The target was a periplasmic binding protein domain-containing protein from Clostridia.

Target sequence: MRRFKCLSMGLLLIMALTACSGQGSSKETTEKQETEAVKTTAESATETSGQEASDKETTAESGTVEKVLIGYSPMTMVNPYFSAVGSAIEEVVDEHGAELVQFAPQMDASVQAAQIDDMISMGIKALLFIPVDSAGSRNIMQACKDAGVYVVNIDNVVNENDYDVVDAIVASDNYGLGYVSGQDVAERFPDGAKIGIMHSPTSESCIVTVNAFWDAIKEHAKNPEAYVNVAEADGKGNMEQSFTQATDILQAHDDIDLFYCVNDQSAFGVIQAIKEAGKAGEIAVYGKDGSPDAKAVLGKDGFVQSSGQSPLGIGRIGAENCFKLIKGEKVEFNTSIEAFSITAENVQEYGIDGWQ

Starting minibinder sequence: MDLAERAILAALDQSERTGKAVFVRLRYTNKAGEESADWLEVRAAGAPSHVADLSPEERERYEASQNAEAQEILAELRRRRGR

The predicted pose of the binder on its target:
């Protein structure tokens, strides 16, 4: 099949923030683009009014059955999470005898919109869409709808005000992702804990997961007041910034029992800071994603749990929904992928060498 | 024209319109008869590379993933278009 280079595993990527997703970029006003963008029509790539030119190109082979074309628009190609989603999409597309086109906008929402226009012109029948700007994507989703292209919004969910221009949603349960970590904390630290938070507060999904983490402690701990937020920093969802922030936190606080980190990349930065402070194994670290790199080191250096996302599940369900929509079959409008807890005790159930 | 060539040409047109590099995923059967899939940066003449904007770690991962056959396809299509 296709191959990933082994070196892609050492990911230190702000893009883990993207996997938590939905954040940032959201709010901005794209509404004024709705004015008559329709002039450029979604299916304008082909028409022929008044042309009789027809000689050479019409010798295309008759009897060739054209395959269904699916589009996939991730936020970026450098984050392996989106490649894992893409690999599951590729599998489903292959199972249906269809074709897949993918462009990556590299975190630029205007580039993403232009790429989607091009995919419409290439004749996609459905789009798997991870918006760079979840709040500002209405116009391009409307263009898909006007062209008869089904839109399946995956991973980074658009605003509820825009649900009328998507045909289905498949995303992780972001609340559940934080909740299962908070449950683990209440169980592992039944008498309380001094907790550091390695956050990414510009990300709405990270705000949701951190809130859920605390909600789970409130609901499951015998004495919720014994769990104290003693330090919180913006690691931006990446290893390098989280290392820097955790170094500062550890210099200011010598009594931290655990760090809750908004993703695995943040957790790796925190673990490195703990090691360099001479405290390896003394402080528990919690992550999110269930990445291959995280699963390989669960149970080492204080890394005790990662809340699992299923990029393979998101990709598979999203792609199957595309084909159901094309066939006129009913789909669940909003599919929420259940969160799960990955620990050293159960990691073999998920496989260490890949995603789930 | 097959899908990989259509996708590269669309990426070239995108790069010309935006002045930015475009990343497209190519799927093709390699010379060994195996299916291969790679990300390819497609740039119109004069468009700056997004690889230059990546962090050192991101760039190292991207460059390690590059496939010479995909680069040959891009080079051939550029010659055909004069771009």
């Amino acid at each position: 099949m296709r191959r990933f280079k082994c070196l892609s595993m050492g990911l230190l990527l702000i893009m883990a923030l993207t996997a938590c997703s939905g954040q940032g970029s959201s709010k901005e006003t794209t509404e004024k683009q709705e004015t008559e963008a329709v002039k450029t029509t979604a299916e304008s790539a082909t028409e022929t009014s008044g042309q009789e030119a027809s000689d050479k190109e019409t010798t295309a082979e008759s009897g060739t059955v054209e395959k269904v074309l699916i589009g996939y628009s991730p936020m970026t190609m450098v984050n392996p999470y989106f490649s894992a989603v893409g690999s599951a999409i590729e599998e489903v597309v292959d199972e249906h005898g269809a074709e897949l086109v993918q462009f990556a906008p590299q975190m630029d929402a205007s580039v993403q919109a232009a790429q989607i226009d091009d995919m419409i012109s290439m004749g996609i029948k459905a789009l798997l869409f991870i918006p760079v700007d979840s709040a500002g994507s209405r116009n391009i989703m409307q263009a898909c709808k006007d062209a008869g292209v089904y839109v399946v919004n995956i991973d980074n969910v658009v605003n509820e005000n825009d649900y009328d221009v998507v045909d289905a949603i498949v995303a992780s349960d972001n609340y559940g992702l934080g909740y299962v970590s908070g449950q683990d904390v209440a169980e592992r630290f039944p008498d309380g804990a001094k907790i550091g938070i390695m956050h990414s507060p510009t990300s709405e999904s990270c705000i949701v997961t951190v809130n859920a983490f605390w909600d789970a402690i409130k609901e499951h701990a015998k004495n919720p007041e014994a769990y104290v937020n003693v330090a919180e920093a913006d690691g931006k969802g990446n290893m390098e910034q989280s290392f820097t922030q955790a170094t500062d936190i550890l210099q200011a606080h010598d009594d931290i029992d655990l760090f809750y980190c908004v993703n695995d990349q943040s957790a790796f930065g925190v673990i490195q800071a703990i090691k360099e402070a001479g405290k390896a194994g003394e402080i528990a670290v919690y992550g999110k994603d269930g990445s291959p790199d995280a699963k390989a080191v669960l149970g080492k250096d204080g890394f005790v749990q990662s809340s699992g996302q299923s990029p393979l599940g998101i990709g598979r369900i999203g792609a199957e929904n595309c084909f159901k929509l094309i066939k006129g079959e009913k789909v669940e409008f909003n599919t929420s992928i259940e969160a799960f807890s990955i620990t050293a005790e159960n990691v073999q159930e998920y496989g260490i060498d890949g995603w789930q | 024209m097959d899908l990989a060539e259509r996708a590269i040409l669309a990426a070239l047109d995108q790069s010309e319109r935006t002045g930015k590099a475009v990343f497209v995923r190519l799927r093709y059967t390699n010379k060994a008869g195996e299916e291969s899939a790679d990300w390819l940066e497609v740039r119109a003449a004069g468009a700056p590379s997004h690889v230059a904007d990546l962090s050192p770690e991101e760039r190292e991962r991207y460059e390690a993933s590059q496939n010479a056959e995909a680069q040959e396809i891009l080079a051939e299509l550029r010659r055909r278009r004069g771009r």

All structures and binding outcomes described here were predicted by computation, not measured.

The first mutant, L26I+S36R, altered the binder's first and second strands, where neither original residue had a steady contact with the target. It was predicted to engage the target more strongly than the starting design did, and it became the working design. Neither new side chain gained a lasting contact, but the pose shifted: binder R61 came to rest against target P80, and binder E35 was no longer close to the like-charged target D94. Relief of that repulsion may have helped, although the two mutations could not be credited separately.

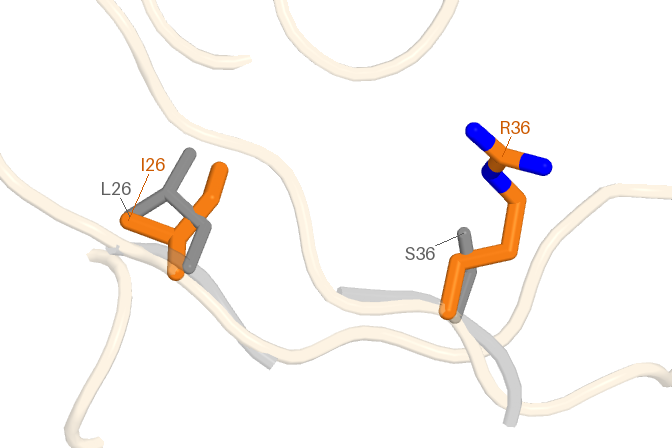
L26I+S36R is shown with the old binder laid onto the new pose, old side chains in gray and new ones in orange; target residues, blue in the close-ups, are too distant to be drawn here. Throughout, dashed lines are the polar contacts of just the one model drawn; the discussion ignores those that don't recur across predictions.

F23Y changed a first-strand residue whose ring lay against target M77 and Q106 and whose backbone was hydrogen-bonded to that of target A104. The mutation appeared to have little effect on predicted binding and was not kept. Y23 preserved all of these contacts, suggesting that the ring did the same job with or without a hydroxyl group.

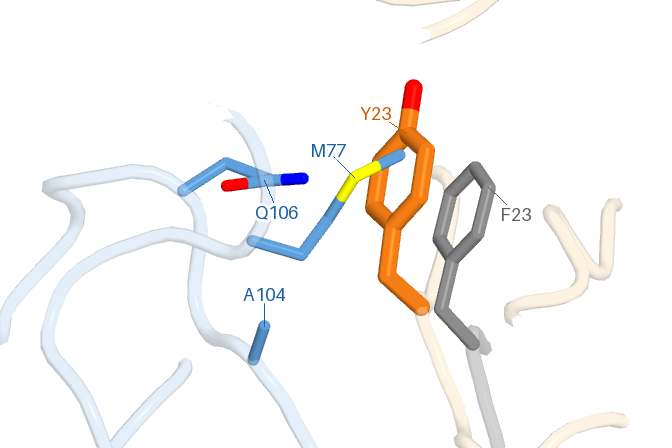
F23Y is shown with target M77, A104 and Q106.

A68K+E72N replaced two residues of the binder's third helix, neither in regular contact with the target. Given these mutations, the model expected essentially unaltered binding, and the working design was retained. K68 and N72 also stayed clear of the target, which probably explained why the added positive charge mattered little.

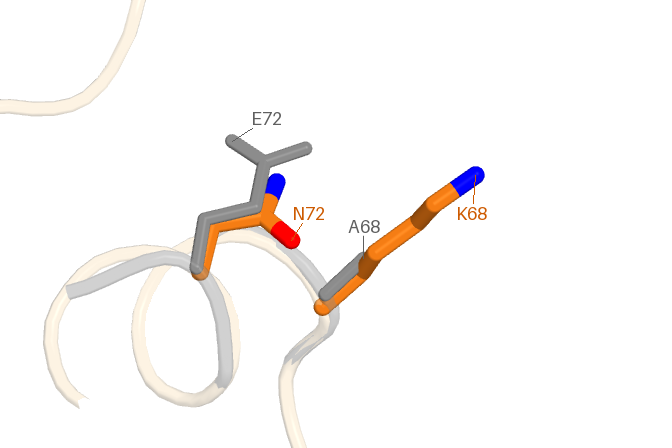
A68K+E72N is shown with the old binder laid onto the new pose and no target residue near enough to draw.

R79Y lay further along the same helix, where the arginine had no persistent target partner. With R79Y in the sequence, predicted affinity was about the same, and the mutation was set aside. The tyrosine found no steady partner either. Binder R61 lost its contact with target P80 as the pose shifted, so that contact seemed dispensable.

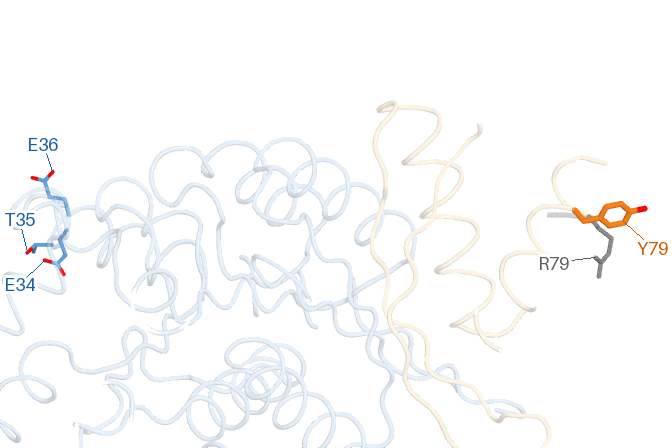
R79Y is shown with target E34, T35 and E36.

L3F enlarged a residue in the binder's first helix that sat against target L69 and E99. What it produced in the model was weaker binding, and it was discarded. F3 kept L69 and reached target V101 and M122, but left E99. Elsewhere, binder K20 lost contact with target V111, and binder W39 with target Q102. The bulkier ring may have found hydrophobic neighbors at the cost of displacing the rest of the binder.

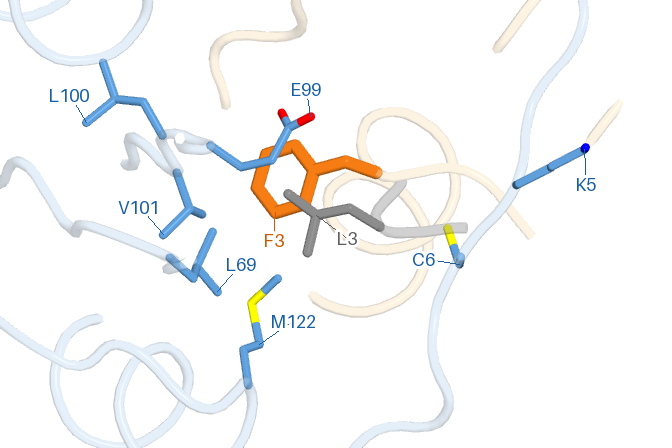
L3F is shown with target K5, C6, L69, E99, L100, V101 and M122.

E5A+E72K removed glutamates from the binder's first and third helices, both without stable target contacts. The prediction, in short, was likely worse binding, and neither mutation was retained. The binder adopted a different pose, although A5 and K72 formed no steady contacts. The pair made the binder considerably more positive, but the contacts did not explain the result.

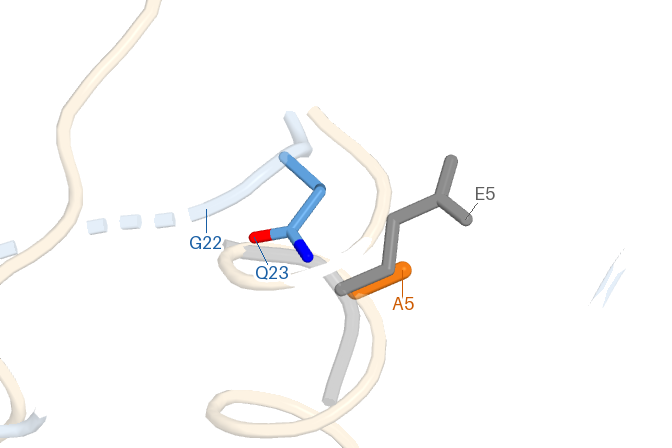
E5A is shown with target G22 and Q23, with the old binder laid onto the new pose.

A7E+E57Y combined a mutation in the first helix, where A7 grazed target V101, F103 and M122, with one in the second, where E57 had no consistent contact. This mutant was predicted to engage the target about as strongly as the working design did, and it was not adopted. E7 additionally brushed target L100 and Q102, while Y57 remained unengaged. Binder Q14 gained packing against target F103 and D118. The glutamate may have been tolerated beside this largely hydrophobic patch because it touched it so lightly.

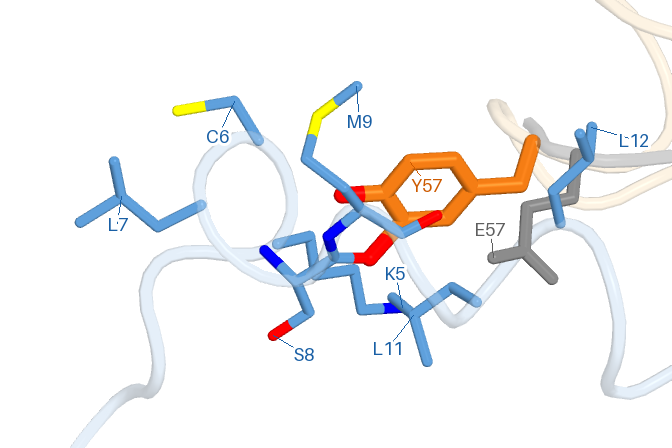
E57Y is shown with target K5, C6, L7, S8, M9, L11 and L12, with the old binder laid onto the new pose.

R27L replaced a first-strand arginine that formed a salt bridge with target D94. It appeared to impair predicted binding, so the arginine stayed. L27 made no lasting contact with the target. Because this was a single mutation, loss of the charge pair was the most likely cause, leucine being shorter and unable to complement an aspartate.

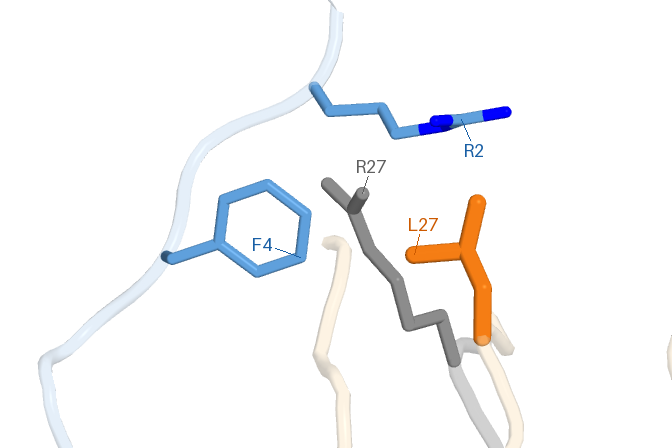
R27L is shown with target R2 and F4, with the old binder laid onto the new pose.

H50R+E69D changed a binder loop histidine that rested against target Q106, together with a third-helix glutamate that had no steady contact. Given this pair, the model expected improved binding, and both mutations entered the working design. R50 lightly touched target P105, Q106, D108 and V111, whereas binder D69 remained out of contact. In the shifted pose, binder L54 settled against target M77 and Q106, and binder R61 exchanged a hydrogen bond to the backbone of target V78 for packing against that residue. A long, positive side chain near D108 was chemically plausible, and the loop may have seated better, but neither mutation was tested alone.

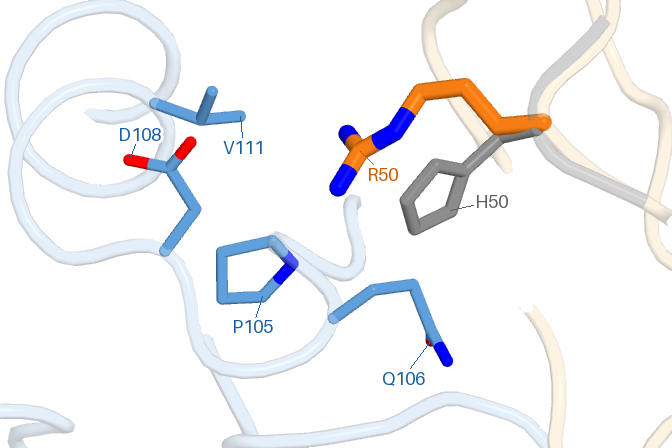
H50R is shown with target P105, Q106, D108 and V111, with the old binder laid onto the new pose.

E5H+R27M altered binder E5, which had no regular target partner, and R27, which was paired with target D94. With both mutations in place, predicted affinity was lower, and they were dropped. H5 made no steady contact. M27 leaned against target L100 but could not form the salt bridge, and binder L54 lost contact with target Q106. Together with R27L, this suggested that a hydrophobic side chain was a poor substitute for the charge at position 27, although E5H may also have contributed.

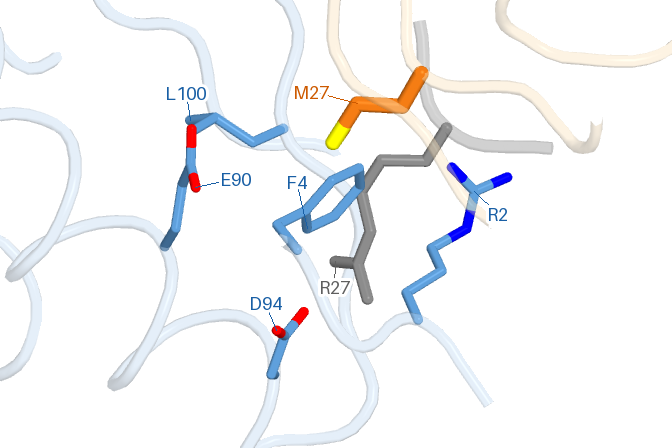
R27M is shown with target R2, F4, E90, D94 and L100.

L54M changed the binder loop residue that now lay against target M77 and Q106. What it produced was tighter predicted binding, and it was carried into the working design. M54 contacted target V78 instead, and binder R61 went from packing against V78 back to hydrogen-bonding with its backbone. The flexible, unbranched methionine may have fitted this target loop in a way that left room for the arginine's hydrogen bond.

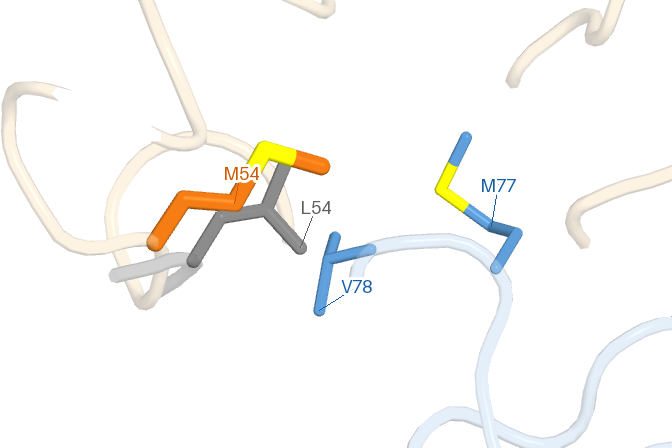
L54M is shown with target M77 and V78, with the old binder laid onto the new pose.

D53G+R61L replaced a loop aspartate with no stable target contact and the second-helix arginine that bonded to the backbone of target V78. The short version was likely worse binding, and the working design stood. G53 remained unengaged, while L61 touched V78 but had no side-chain donor for the hydrogen bond. Loss of that bond was a plausible cause, though the glycine could also have loosened the loop next to binder M54.

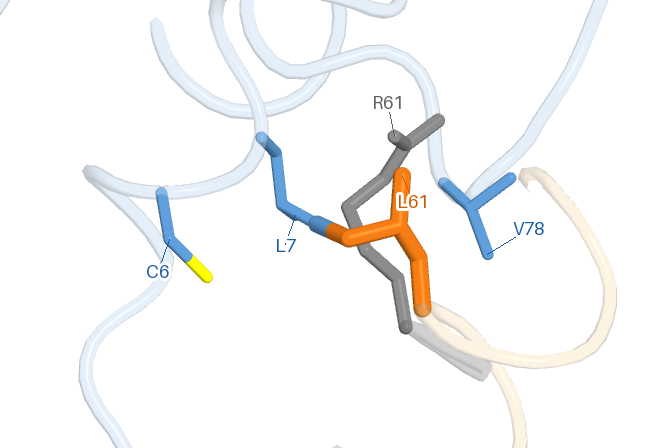
R61L is shown with target C6, L7 and V78, with the old binder laid onto the new pose.

F23Q+P48E changed the binder ring that contacted target M77 and Q106, along with a loop proline that had no persistent contact. This mutant was predicted to engage the target far less strongly than the working design did, and it was rejected. Q23 kept the backbone hydrogen bond to target A104 and the contact with Q106 but lost M77, while E48 found no partner. Binder Q14 and K20 also lost their contacts with target A114 and V111, respectively. Since tyrosine had been tolerated at position 23, an aromatic ring against M77 seemed important, although removing the proline may have added to the loss.

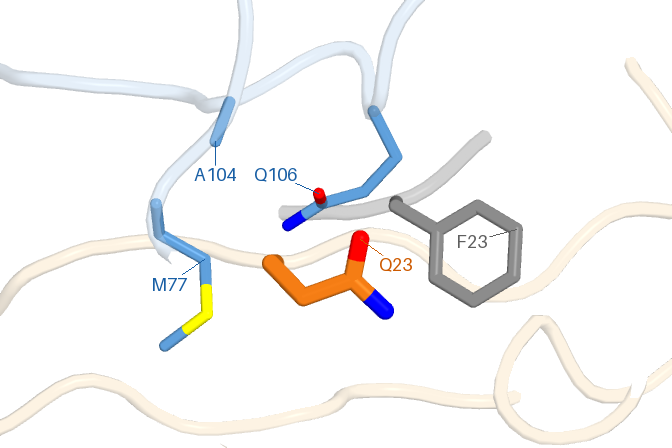
F23Q is shown with target M77, A104 and Q106.

A11G removed a methyl group in the binder's first helix that made only glancing contact with target F103. It appeared to have no appreciable effect on predicted binding and was not taken forward. G11 still skimmed F103. Binder Q14 moved from target A114 to F103, binder V22 lost F103, binder K20 gained packing against target D108, and binder R50 bonded to the backbone of target P105. These gains and losses may have roughly canceled.

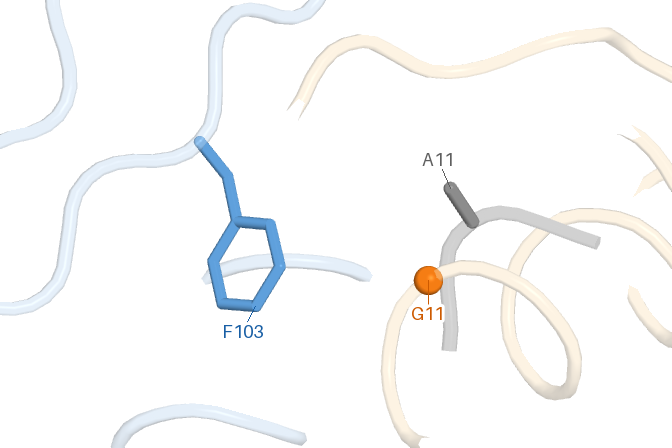
A11G is shown with target F103.

R17Y+A37K replaced a first-helix arginine that formed a salt bridge with target D118, and a second-strand alanine with no steady contact. Given these mutations, the model expected greatly diminished binding, and neither was kept. Y17 had no lasting target contact, while K37 lay against target E90 and formed a salt bridge with it. The new charge pair apparently did not make up for the one lost at D118, although the effects of the two mutations were not separated.

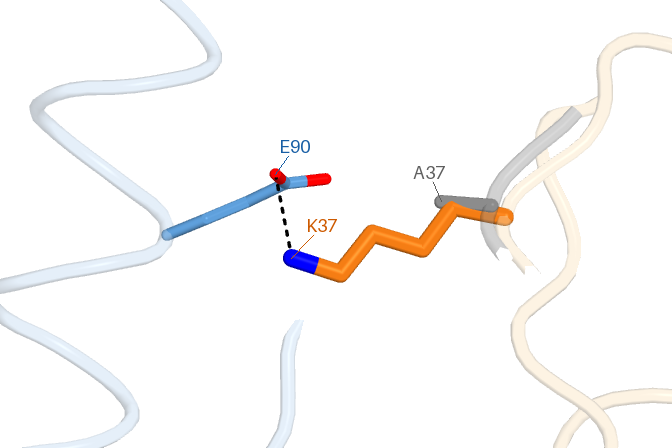
A37K is shown with target E90.

The best design overall was the one obtained with L54M, which carried L26I+S36R+H50R+L54M+E69D. It was predicted to bind far better than the starting design, and its interface was modeled with confidence.

Final minibinder sequence: MDLAERAILAALDQSERTGKAVFVRIRYTNKAGEERADWLEVRAAGAPSRVADMSPEERERYEASQNADAQEILAELRRRRGR

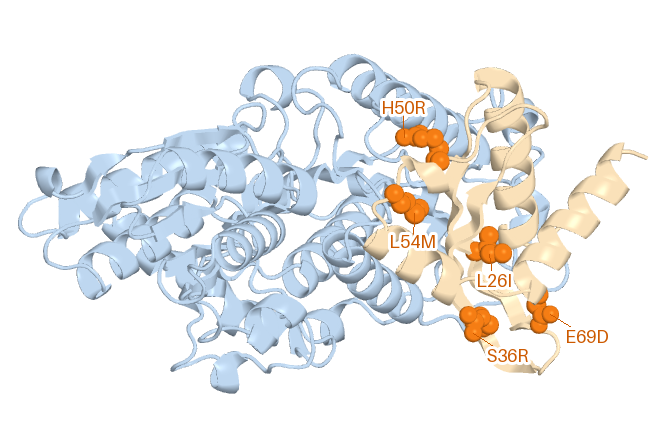
The whole final complex is shown with the target in pale blue, the binder in pale orange and the side chains that differ from the start as orange spheres.

Overall, the predictions favored a binder whose first strand paired with the backbone of target Q102 and A104, through R25 and F23. Around this pairing, binder V22 and V24 covered target F103, and binder W39 spanned target M77 and Q102 to A104; these three residues were never varied. Position 23 appeared to need an aromatic ring against target M77, with phenylalanine and tyrosine serving about equally. Leucine suited position 3, beside target L69 and E99, better than the larger phenylalanine.

The predictions also favored positive side chains facing the target's aspartates: binder R27 at D94, R17 at D118 and the unvaried K20 at D108. At target V78, they preferred methionine at binder position 54 and a backbone-bonding arginine at 61, while binder R50 bonded to the backbone of target Q106 in the final model. They argued against trading R17, R27 or R61 for uncharged side chains, removing the ring at 23 and, more tentatively, placing an acidic residue near target D94. New contacts elsewhere did not compensate in any mutant that gave up one of those arginines.